The target was a DUF4183 domain-containing protein from the Paenibacillaceae, or possibly a single domain of that protein.

Target sequence: MLPEVNRYFYLSPTDIQLNSPVTIPATQFTNDQGQPVTEFVTLGPSSYSSLFLNGILQKSSLSRISANALTLNAMGGTIYAGTSIILEIIHFSVIMDP

Starting antibody Fv, heavy and light chains: VH: QVQLQESGPGLVKPSETLSLTCTVSGFSVFSYSLHWVRQAPGKGLEWLGVIRIKGYTGYNTPFTSRLTISVDTSKNQFSLKLSSVTAADTAVYYCARWFQLALDHWGQGTLVTVSS VL: EIVLTQSPDFQSVTPKEKVTITCRASQSQFKFLHWYQQKPDQSPKLLIKHATELASGIPSRFSGSGSGTDFTLTINSLEAEDAATYYCQQVLDDEWTFGQGTKLEIK

Modelled complex:
Amino acid sequence: MLPEVNRYFYLSPTDIQLNSPVTIPATQFTNDQGQPVTEFVTLGPSSYSSLFLNGILQKSSLSRISANALTLNAMGGTIYAGTSIILEIIHFSVIMDP
Amino acid sequence: QVQLQESGPGLVKPSETLSLTCTVSGFSVFSYSLHWVRQAPGKGLEWLGVIRIKGYTGYNTPFTSRLTISVDTSKNQFSLKLSSVTAADTAVYYCARWFQLALDHWGQGTLVTVSS
Amino acid sequence: EIVLTQSPDFQSVTPKEKVTITCRASQSQFKFLHWYQQKPDQSPKLLIKHATELASGIPSRFSGSGSGTDFTLTINSLEAEDAATYYCQQVLDDEWTFGQGTKLEIK
Repeated sequence: MLPEVNRYFYLSPTDIQLNSPVTIPATQFTNDQGQPVTEFVTLGPSSYSSLFLNGILQKSSLSRISANALTLNAMGGTIYAGTSIILEIIHFSVIMDP
Repeated sequence: QVQLQESGPGLVKPSETLSLTCTVSGFSVFSYSLHWVRQAPGKGLEWLGVIRIKGYTGYNTPFTSRLTISVDTSKNQFSLKLSSVTAADTAVYYCARWFQLALDHWGQGTLVTVSS
Repeated sequence: EIVLTQSPDFQSVTPKEKVTITCRASQSQFKFLHWYQQKPDQSPKLLIKHATELASGIPSRFSGSGSGTDFTLTINSLEAEDAATYYCQQVLDDEWTFGQGTKLEIK
């Protein structure tokens, strides 16, 4: 069983004020090959995600992820321009042939 | 041009499995996600689920135990199976292509009636 | 569970009038809301995407507005062919939902 790892990269072009929720469409991200993203991999019981800001893993309470967008919750503070935002989604497929 | 067409039996008995095929042309199954939506007679639209470009599936919660969506890339076809059907599953079933964060092309729909 | 509530459920309208249909979301959708038009015995057709963007081939008499929880579809000068049912759809969360629909009939 091998995990499928999908990484999505966004460099914040402006300061992001988290005094209200902020949404970043999936189409603003690039993948590991530097290609535009059309959607994030769907989350389900066989997958999990990690969000990194400048390489620092964030609590899951900061964000909500769907195939179409990353939403950053209104937890206060500022994500400064130039911050690297990386979304990593790991999917485990178990193909059990009895 | 982009075309989607649903096909399958129009009548299914209760407790059996509803099985539909969506045949597509004018686009690559590798580049687009496909969604299934249904509409009971006289009712609104109900999203059923999706199969994404890497074969990952997502299902509407009420259907997670009964619904399977799959793709056959060699035939340029998507499939839907809904098990243990009841009269409440009588509906027009649509397949639709996801592009630029919207369902931009829909099939013509196929009516499936669940009746004894 | 994102609930989309449309108003009105039904409206009888006169050609050339301005018609407004609303969609209220139980949680903020930002701009991740679409409008579809469904004429009798036809499949739905994408009308407006991302709350405000007209889909390809859609007449300019249609417009969309809103963000967050309150969204509006406007038909500025209604034509007879606009008699249809209109649905909003949220696409922010992975379990997509549609509004219950608004049926427009011509007087």

The site spanned strands and loops of the target. The strands contributed Glu4, Asn6, Val22, Thr23, Pro25, Ile65, Ser66, Ala69, Thr71 and His91, and the loops Pro21, Thr38, Glu39, Thr42, Ala67 and Asn68. Every structure and outcome here was computed, not measured in an assay. Numbering is sequential along each chain; antibody residues are marked heavy or light, and unmarked residues belong to the target. Each variant was made from the best design so far, the incumbent, and compared with it.

The first variant changed heavy Tyr56 to Arg and heavy Trp98 to Lys. The tyrosine, in CDR-H2, had hydrogen-bonded to Glu4 and lain against Val41 and His91; the tryptophan, in CDR-H3, had rested on Asn68. The variant was predicted to bind better and became the incumbent. The arginine formed a salt bridge with Glu4 and a hydrogen bond to His91, and the lysine did the same with Glu39 and Asn68, respectively. Matching cations to acidic side chains probably helped, though neither substitution was tested alone.

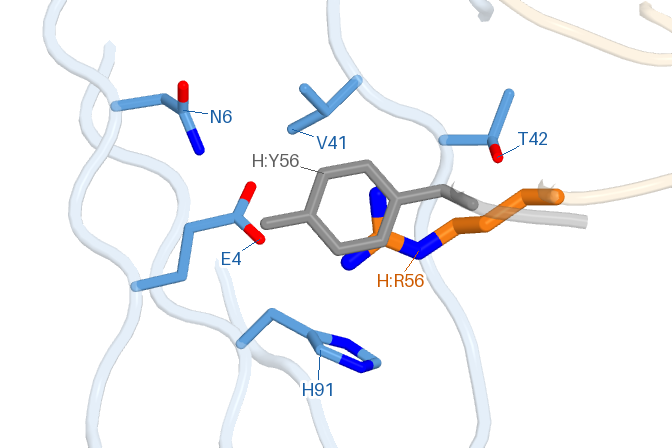
Heavy Tyr56 to Arg near Glu4, Val41 and His91, with the old side chain gray, the new one orange and target residues blue. Throughout, dashed lines are the polar contacts of just the one model drawn; the discussion ignores those that don't recur across predictions.

Light Phe30 to Glu was paired with light Leu92 to Gly. The CDR-L1 phenylalanine had covered Pro21 and Thr23, while the CDR-L3 leucine had bonded through its backbone to Ser66. The substitutions greatly reduced predicted affinity. No reliable pose emerged, but a carboxylate would plausibly suit a proline surface poorly, and glycine may have loosened its loop.

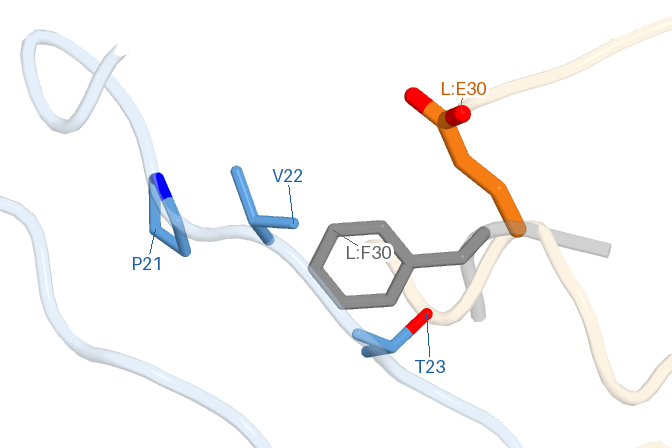
Light Phe30 to Glu, laid onto the incumbent's pose beside Pro21, Val22 and Thr23.

Heavy Lys98 to Asn replaced the side chain that linked Glu39 and Asn68. Set against the incumbent, this variant was a weaker predicted binder. The asparagine only grazed Glu39, suggesting that the position needed the reach or charge of lysine, or both.

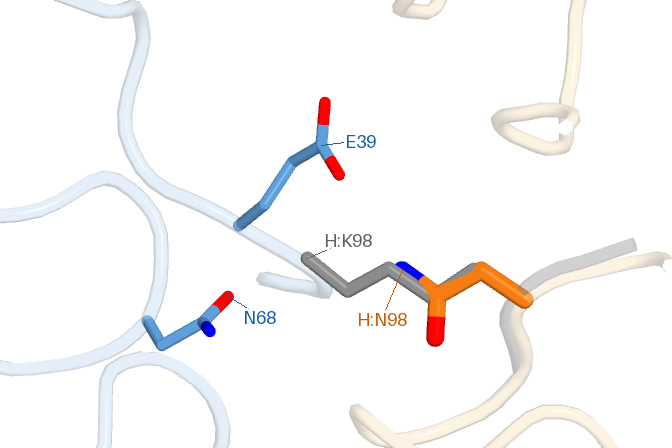
Heavy Lys98 to Asn, with Glu39 and Asn68.

The next variant combined heavy Leu101 to Asn with light Phe32 to Tyr, light Val91 to Tyr and light Asp93 to Tyr. The leucine had touched Thr27 and Asn68, and the phenylalanine Thr23, Pro25, Asn68 and Ala69. The valine backbone had bonded to Asn68, and the aspartate had paired with Arg64. The computed verdict was strongly destabilizing for binding. The antibody could not be placed with confidence, so crowding around Asn68 remained only a conjecture.

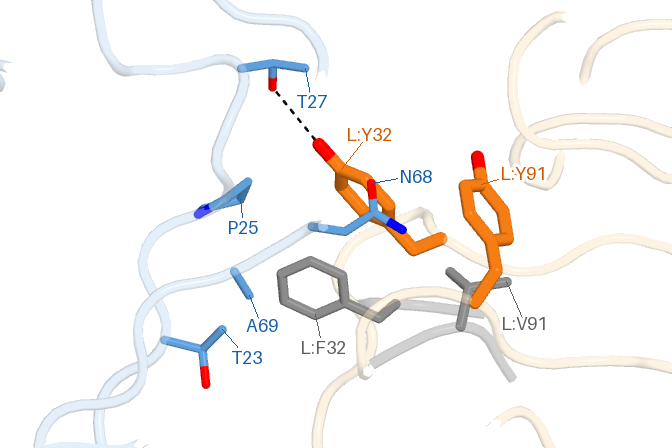
Light Phe32 to Tyr and light Val91 to Tyr, near Thr23, Pro25, Asn68 and Ala69.

Heavy Lys98 to Arg came with light Val91 to Thr. Both old residues had hydrogen-bonded to Asn68, and the lysine had also paired with Glu39. The combination was predicted to weaken binding. Those interactions all survived, while light Phe30 shifted from Pro21 to Pro25; the contacts offered no clear explanation.

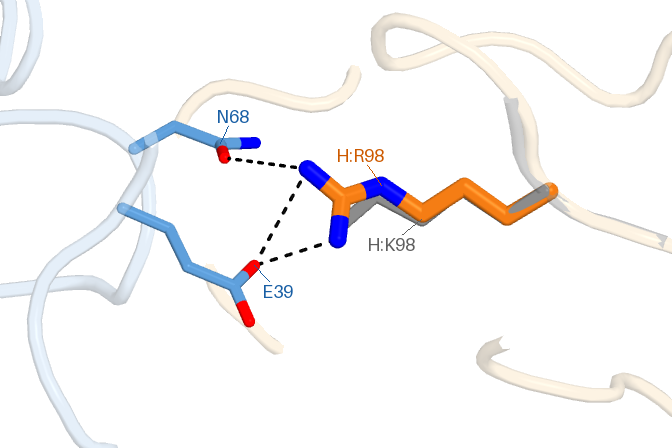
Heavy Lys98 to Arg beside Glu39 and Asn68, with the incumbent laid onto the new pose.

Heavy Arg52 to Ser shortened a CDR-H2 residue that had formed a salt bridge with Glu39 and leaned on Thr42. What followed was tighter predicted binding, and the serine was carried forward. It scarcely reached either residue, but the backbone of heavy Ile53 now bonded to Glu39, and heavy Lys54 traded its Glu4 salt bridge for contact with Val41. The benefit may have come from the loop settling differently.

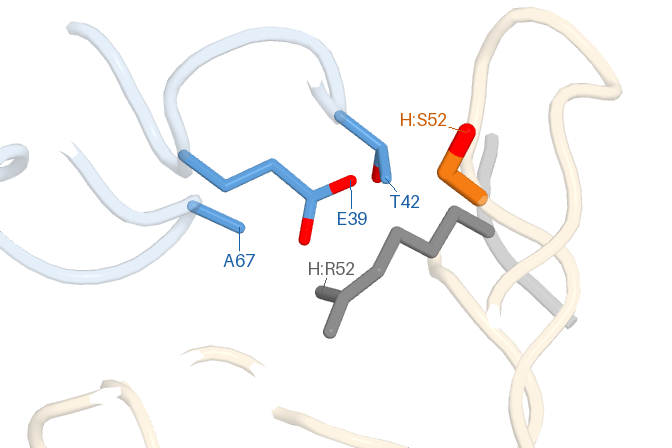
Heavy Arg52 to Ser, with Glu39, Thr42 and Ala67.

Heavy Lys54 to Val was combined with light Phe30 to Ser, light Leu92 to Trp and light Trp96 to Tyr. The lysine had touched Val41, and the phenylalanine Pro21, Val22, Thr23 and Thr71. The leucine backbone had bonded to Ser66, while the tryptophan had only brushed Asn68. The variant was predicted to bind far worse and was dropped. It yielded no dependable pose. Loss of the phenylalanine's broad packing was one plausible cause among several.

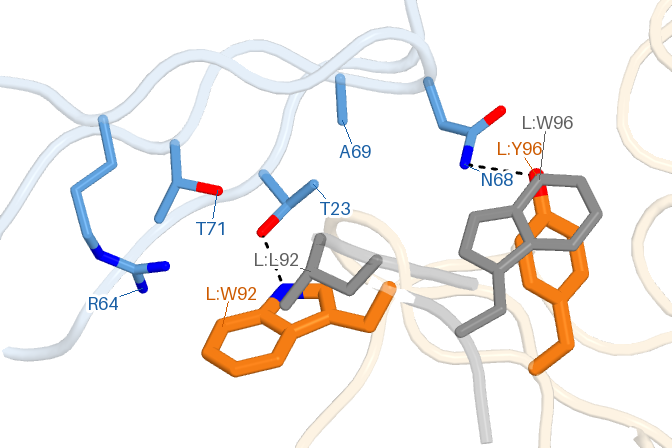
Light Leu92 to Trp and light Trp96 to Tyr, near Thr23, Arg64, Asn68 and Thr71.

Heavy Leu101 to Thr altered the CDR-H3 residue lying against Thr27 and Asn68. The substitution enhanced predicted affinity and was retained. Threonine kept only the Asn68 contact, and heavy Ile53 lost its hold on Glu39. A smaller, more polar side chain may have suited the neighboring amide, although the contacts alone did not explain the gain.

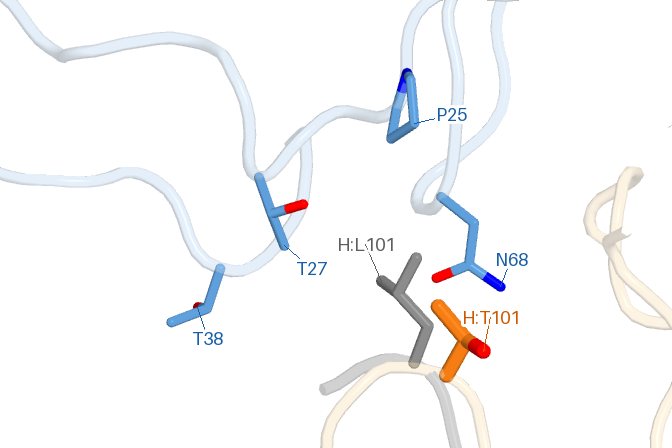
Heavy Leu101 to Thr, with Pro25, Thr27, Thr38 and Asn68.

Another variant carried heavy Lys54 to Ser, heavy Thr101 to Val, light Phe30 to Tyr and light Val91 to Asp. The lysine had met Val41, the threonine and valine Asn68, and the phenylalanine the patch around Pro21. It was a weaker predicted binder than the incumbent. Both new heavy-chain residues made only marginal contact, and the tyrosine lay on Thr23 and Pro25. The backbone bond to Asn68 persisted, but light Asp93 lost Arg64. Reduced packing probably contributed, with no single substitution identifiable as the cause.

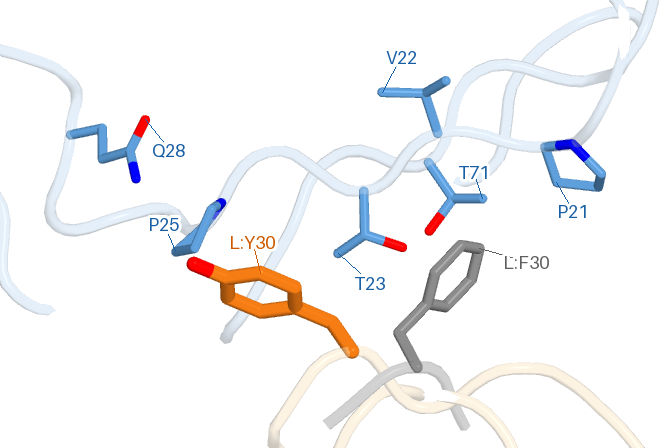
Light Phe30 to Tyr, among Pro21, Val22, Thr23, Pro25 and Thr71.

Light Phe30 to Tyr was then made alone, adding a hydroxyl to the ring that covered Pro21, Val22, Thr23 and Thr71. It was predicted to weaken binding greatly. The ring again lay on Thr23 and Pro25, while heavy Arg56 lost Leu43 and light Asp94 lost Thr42 and Leu43. The hydroxyl apparently fitted poorly in the original seat, with effects that spread across the interface.

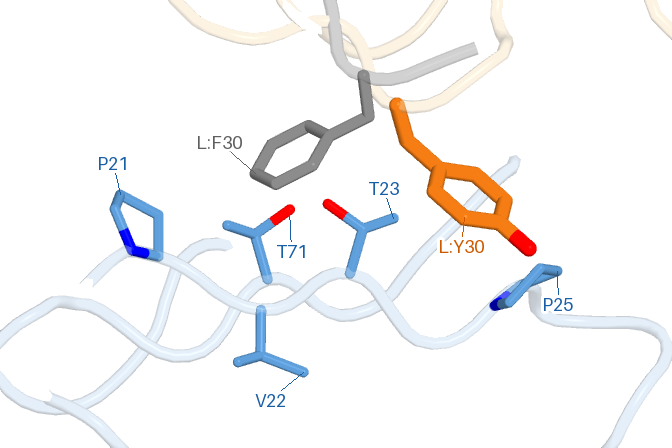
Light Phe30 to Tyr, with Pro21, Val22, Thr23, Pro25 and Thr71.

Heavy Arg56 to Gly removed a side chain that had paired with Glu4 and rested against Leu43 and His91. The result was much looser predicted binding. Glycine merely skirted Leu43, Gly44 and Pro45. The light chain gained a contact with Thr23 but lost others with Thr71, Ala69 and Arg64. The arginine thus seemed to be an anchor that also helped position the other chain.

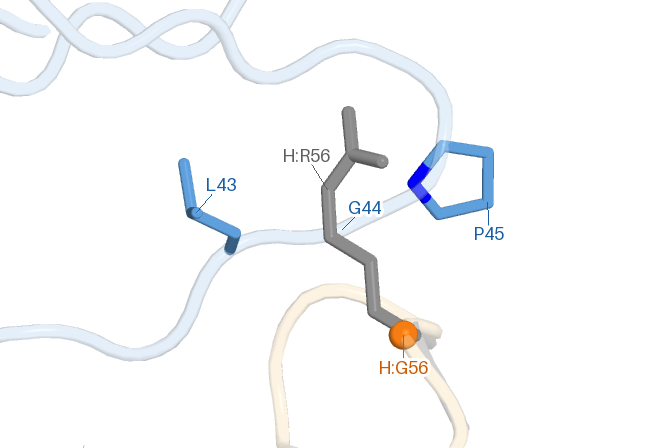
Heavy Arg56 to Gly near Leu43, Gly44 and Pro45, with the incumbent laid onto the new pose.

Heavy Ser52 to Thr added a methyl group to a residue in faint contact with Glu39 and Leu43. In the prediction, the change was destabilizing for binding. The contacts were unchanged and did not account for it; branching close to the backbone may have been awkward for the loop.

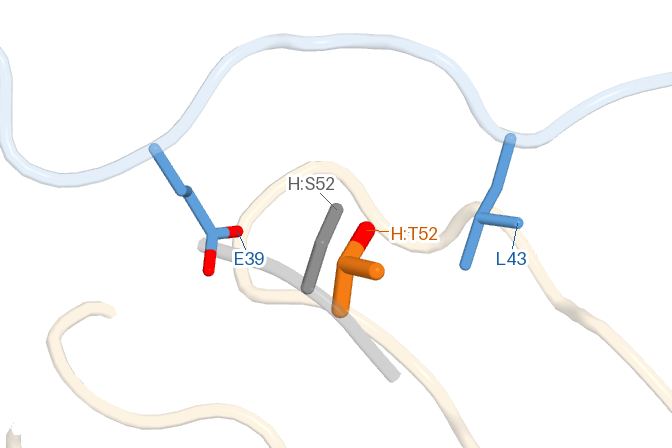
Heavy Ser52 to Thr, with Glu39 and Leu43.

Heavy Ser52 to Asn and heavy Arg56 to Phe were joined by light Asp94 to Leu and light Trp96 to His. The serine and tryptophan had hardly engaged the target, whereas the arginine had paired with Glu4 and the aspartate had hydrogen-bonded to Thr42 and the Ala67 backbone. This variant was discarded, its modelled binding far worse. The asparagine and histidine remained peripheral. Phenylalanine lay against Glu4, Val41, Leu43 and His91, and leucine against Gly44 and Ser66, but nonpolar packing apparently could not replace the lost polar bonds.

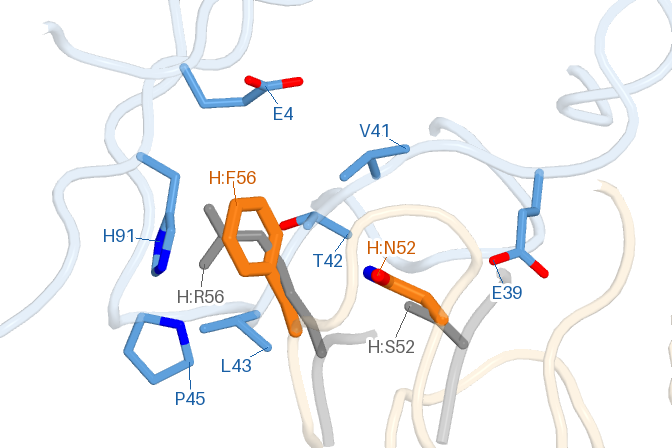
Heavy Arg56 to Phe and heavy Ser52 to Asn, near Glu4, Glu39, Val41, Thr42 and His91.

The next combination was heavy Phe30 to Ser, heavy Ser52 to Arg, heavy Lys98 to Arg and light Gln29 to Val. The CDR-H1 phenylalanine and CDR-L1 glutamine had made no persistent contact, and the serine very little; the lysine had linked Glu39 and Asn68. Together the substitutions enhanced predicted affinity, and all four passed into the incumbent. Both arginines formed salt bridges with Glu39, and heavy Arg98 also bonded to Asn68 and the Thr38 backbone. The other two positions stayed out of steady contact, and contacts elsewhere with Val41, Leu43 and Arg64 lapsed. Fuller engagement around Glu39 may have helped, but neither arginine had been favored in its earlier setting, so any benefit probably depended on context.

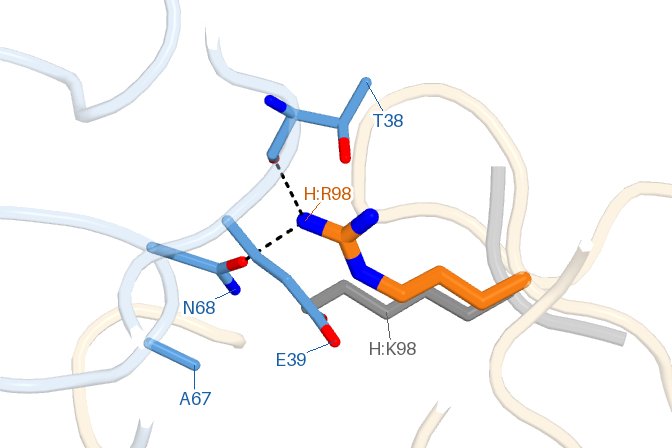
Heavy Lys98 to Arg, with Thr38, Glu39, Ala67 and Asn68.

Heavy Ser33 to Arg accompanied light Phe32 to Leu. The CDR-H1 serine had hydrogen-bonded to Glu39, and the phenylalanine had spanned Thr23, Pro25, Asn68 and Ala69. Against the incumbent, the variant was a much weaker predicted binder, with no trustworthy pose. Another arginine may have overcrowded Glu39, or leucine may have failed to cover the surface beneath the ring.

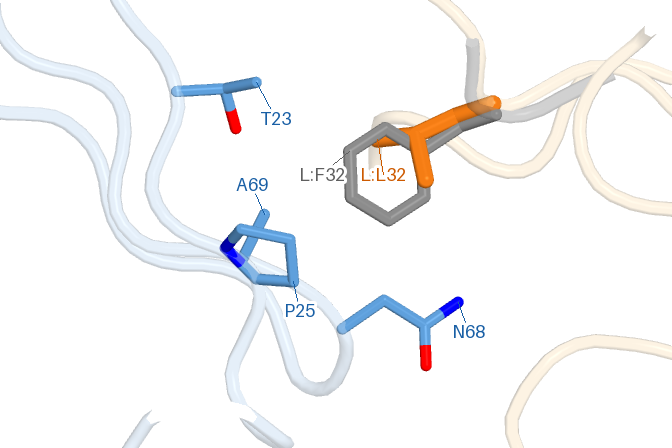
Light Phe32 to Leu, laid onto the incumbent's pose beside Thr23, Pro25, Asn68 and Ala69.

Heavy Arg52 to Asn and heavy Arg98 to Lys replaced both arginines paired with Glu39. The computed verdict was about neutral for binding, and the incumbent stayed. Lysine held Glu39 and Asn68, while asparagine bonded to the Thr42 backbone and touched Leu43. Other residues regained contacts with Val41, Thr42 and Leu43, which plausibly offset the lost salt bridge.

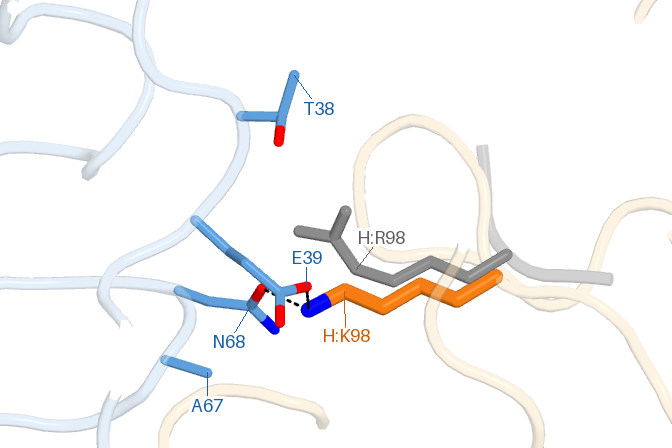
Heavy Arg98 to Lys, with Thr38, Glu39, Ala67 and Asn68.

Heavy Ile53 to Leu was tried with light Phe30 to Tyr. The isoleucine had just reached Glu39, and the phenylalanine had occupied its patch of Pro21, Val22, Thr23 and Thr71. The pair was predicted to weaken binding. Leucine made no lasting contact, tyrosine kept only Thr23, and light Phe32 lost its own contact there. The earlier single substitution made tyrosine the likelier cause.

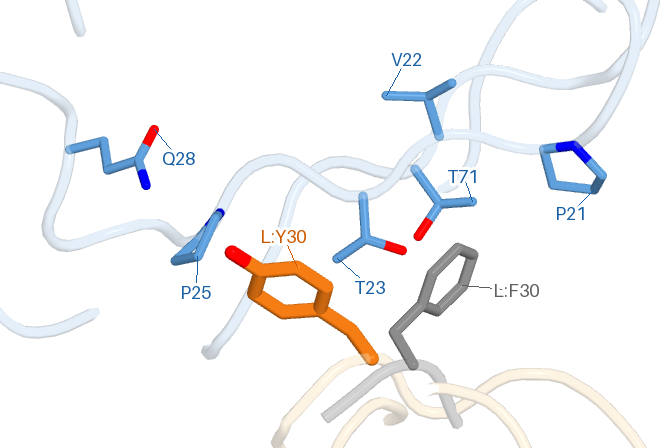
Light Phe30 to Tyr, near Pro21, Val22, Thr23, Pro25 and Thr71.

Heavy Arg52 to Asp was also combined with light Phe30 to Tyr. The arginine had engaged Glu39 and Thr42, and the phenylalanine the same patch as before. Looser predicted binding followed. Aspartate hydrogen-bonded to Thr42, and heavy Lys54 and heavy Arg56 gained Val41, but tyrosine again held only Thr23. The lost ring packing, the lost salt bridge or both could have been responsible.

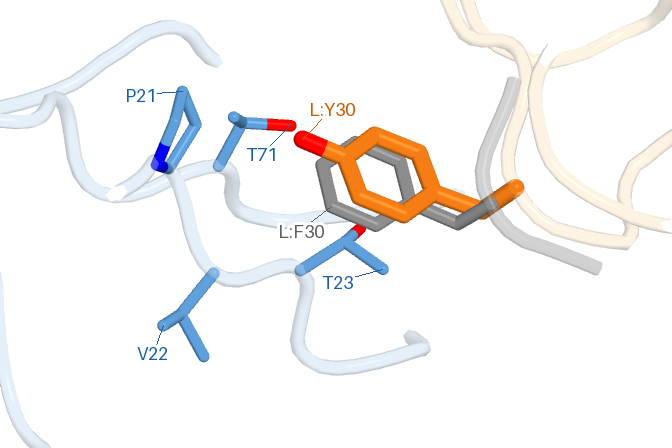
Light Phe30 to Tyr, with Pro21, Val22, Thr23 and Thr71.

The best design was therefore the fourteenth variant. It differed from the start by heavy Phe30 to Ser, heavy Tyr56 to Arg, heavy Trp98 to Arg, heavy Leu101 to Thr and light Gln29 to Val. Its interface was modelled with confidence, and its predicted binding was far better than that of the starting antibody.

Final sequences: VH: QVQLQESGPGLVKPSETLSLTCTVSGFSVSSYSLHWVRQAPGKGLEWLGVIRIKGRTGYNTPFTSRLTISVDTSKNQFSLKLSSVTAADTAVYYCARRFQTALDHWGQGTLVTVSS VL: EIVLTQSPDFQSVTPKEKVTITCRASQSVFKFLHWYQQKPDQSPKLLIKHATELASGIPSRFSGSGSGTDFTLTINSLEAEDAATYYCQQVLDDEWTFGQGTKLEIK

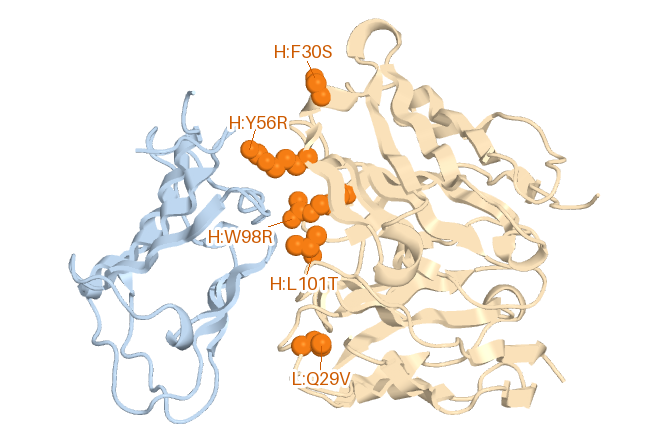
The whole final complex, with the target pale blue, the antibody pale orange and side chains that differ from the start as orange spheres.

The predictions favored long cationic side chains on the heavy chain facing the target's glutamates: arginine at heavy 56 for Glu4 and His91, and arginine or lysine at heavy 98 to link Glu39 with Asn68. Heavy Ser33 and heavy Lys54 supported these contacts, and threonine was preferred to leucine at heavy 101. Heavy 52 accommodated serine, arginine or asparagine according to its setting, though threonine fared worse than serine.

On the light chain, the predictions favored phenylalanine at position 30, over Pro21, Val22, Thr23 and Thr71. The best design also kept light Phe32 across Pro25 and Ala69, backbone bonds from light Val91 and light Leu92 to Asn68 and Ser66, and light Asp94 against the Ala67 backbone, although these positions were only ever changed in combinations. The clearest things to avoid were stripping the side chain from heavy 56, placing a short neutral one at heavy 98, and adding polarity to light Phe30, even a single hydroxyl.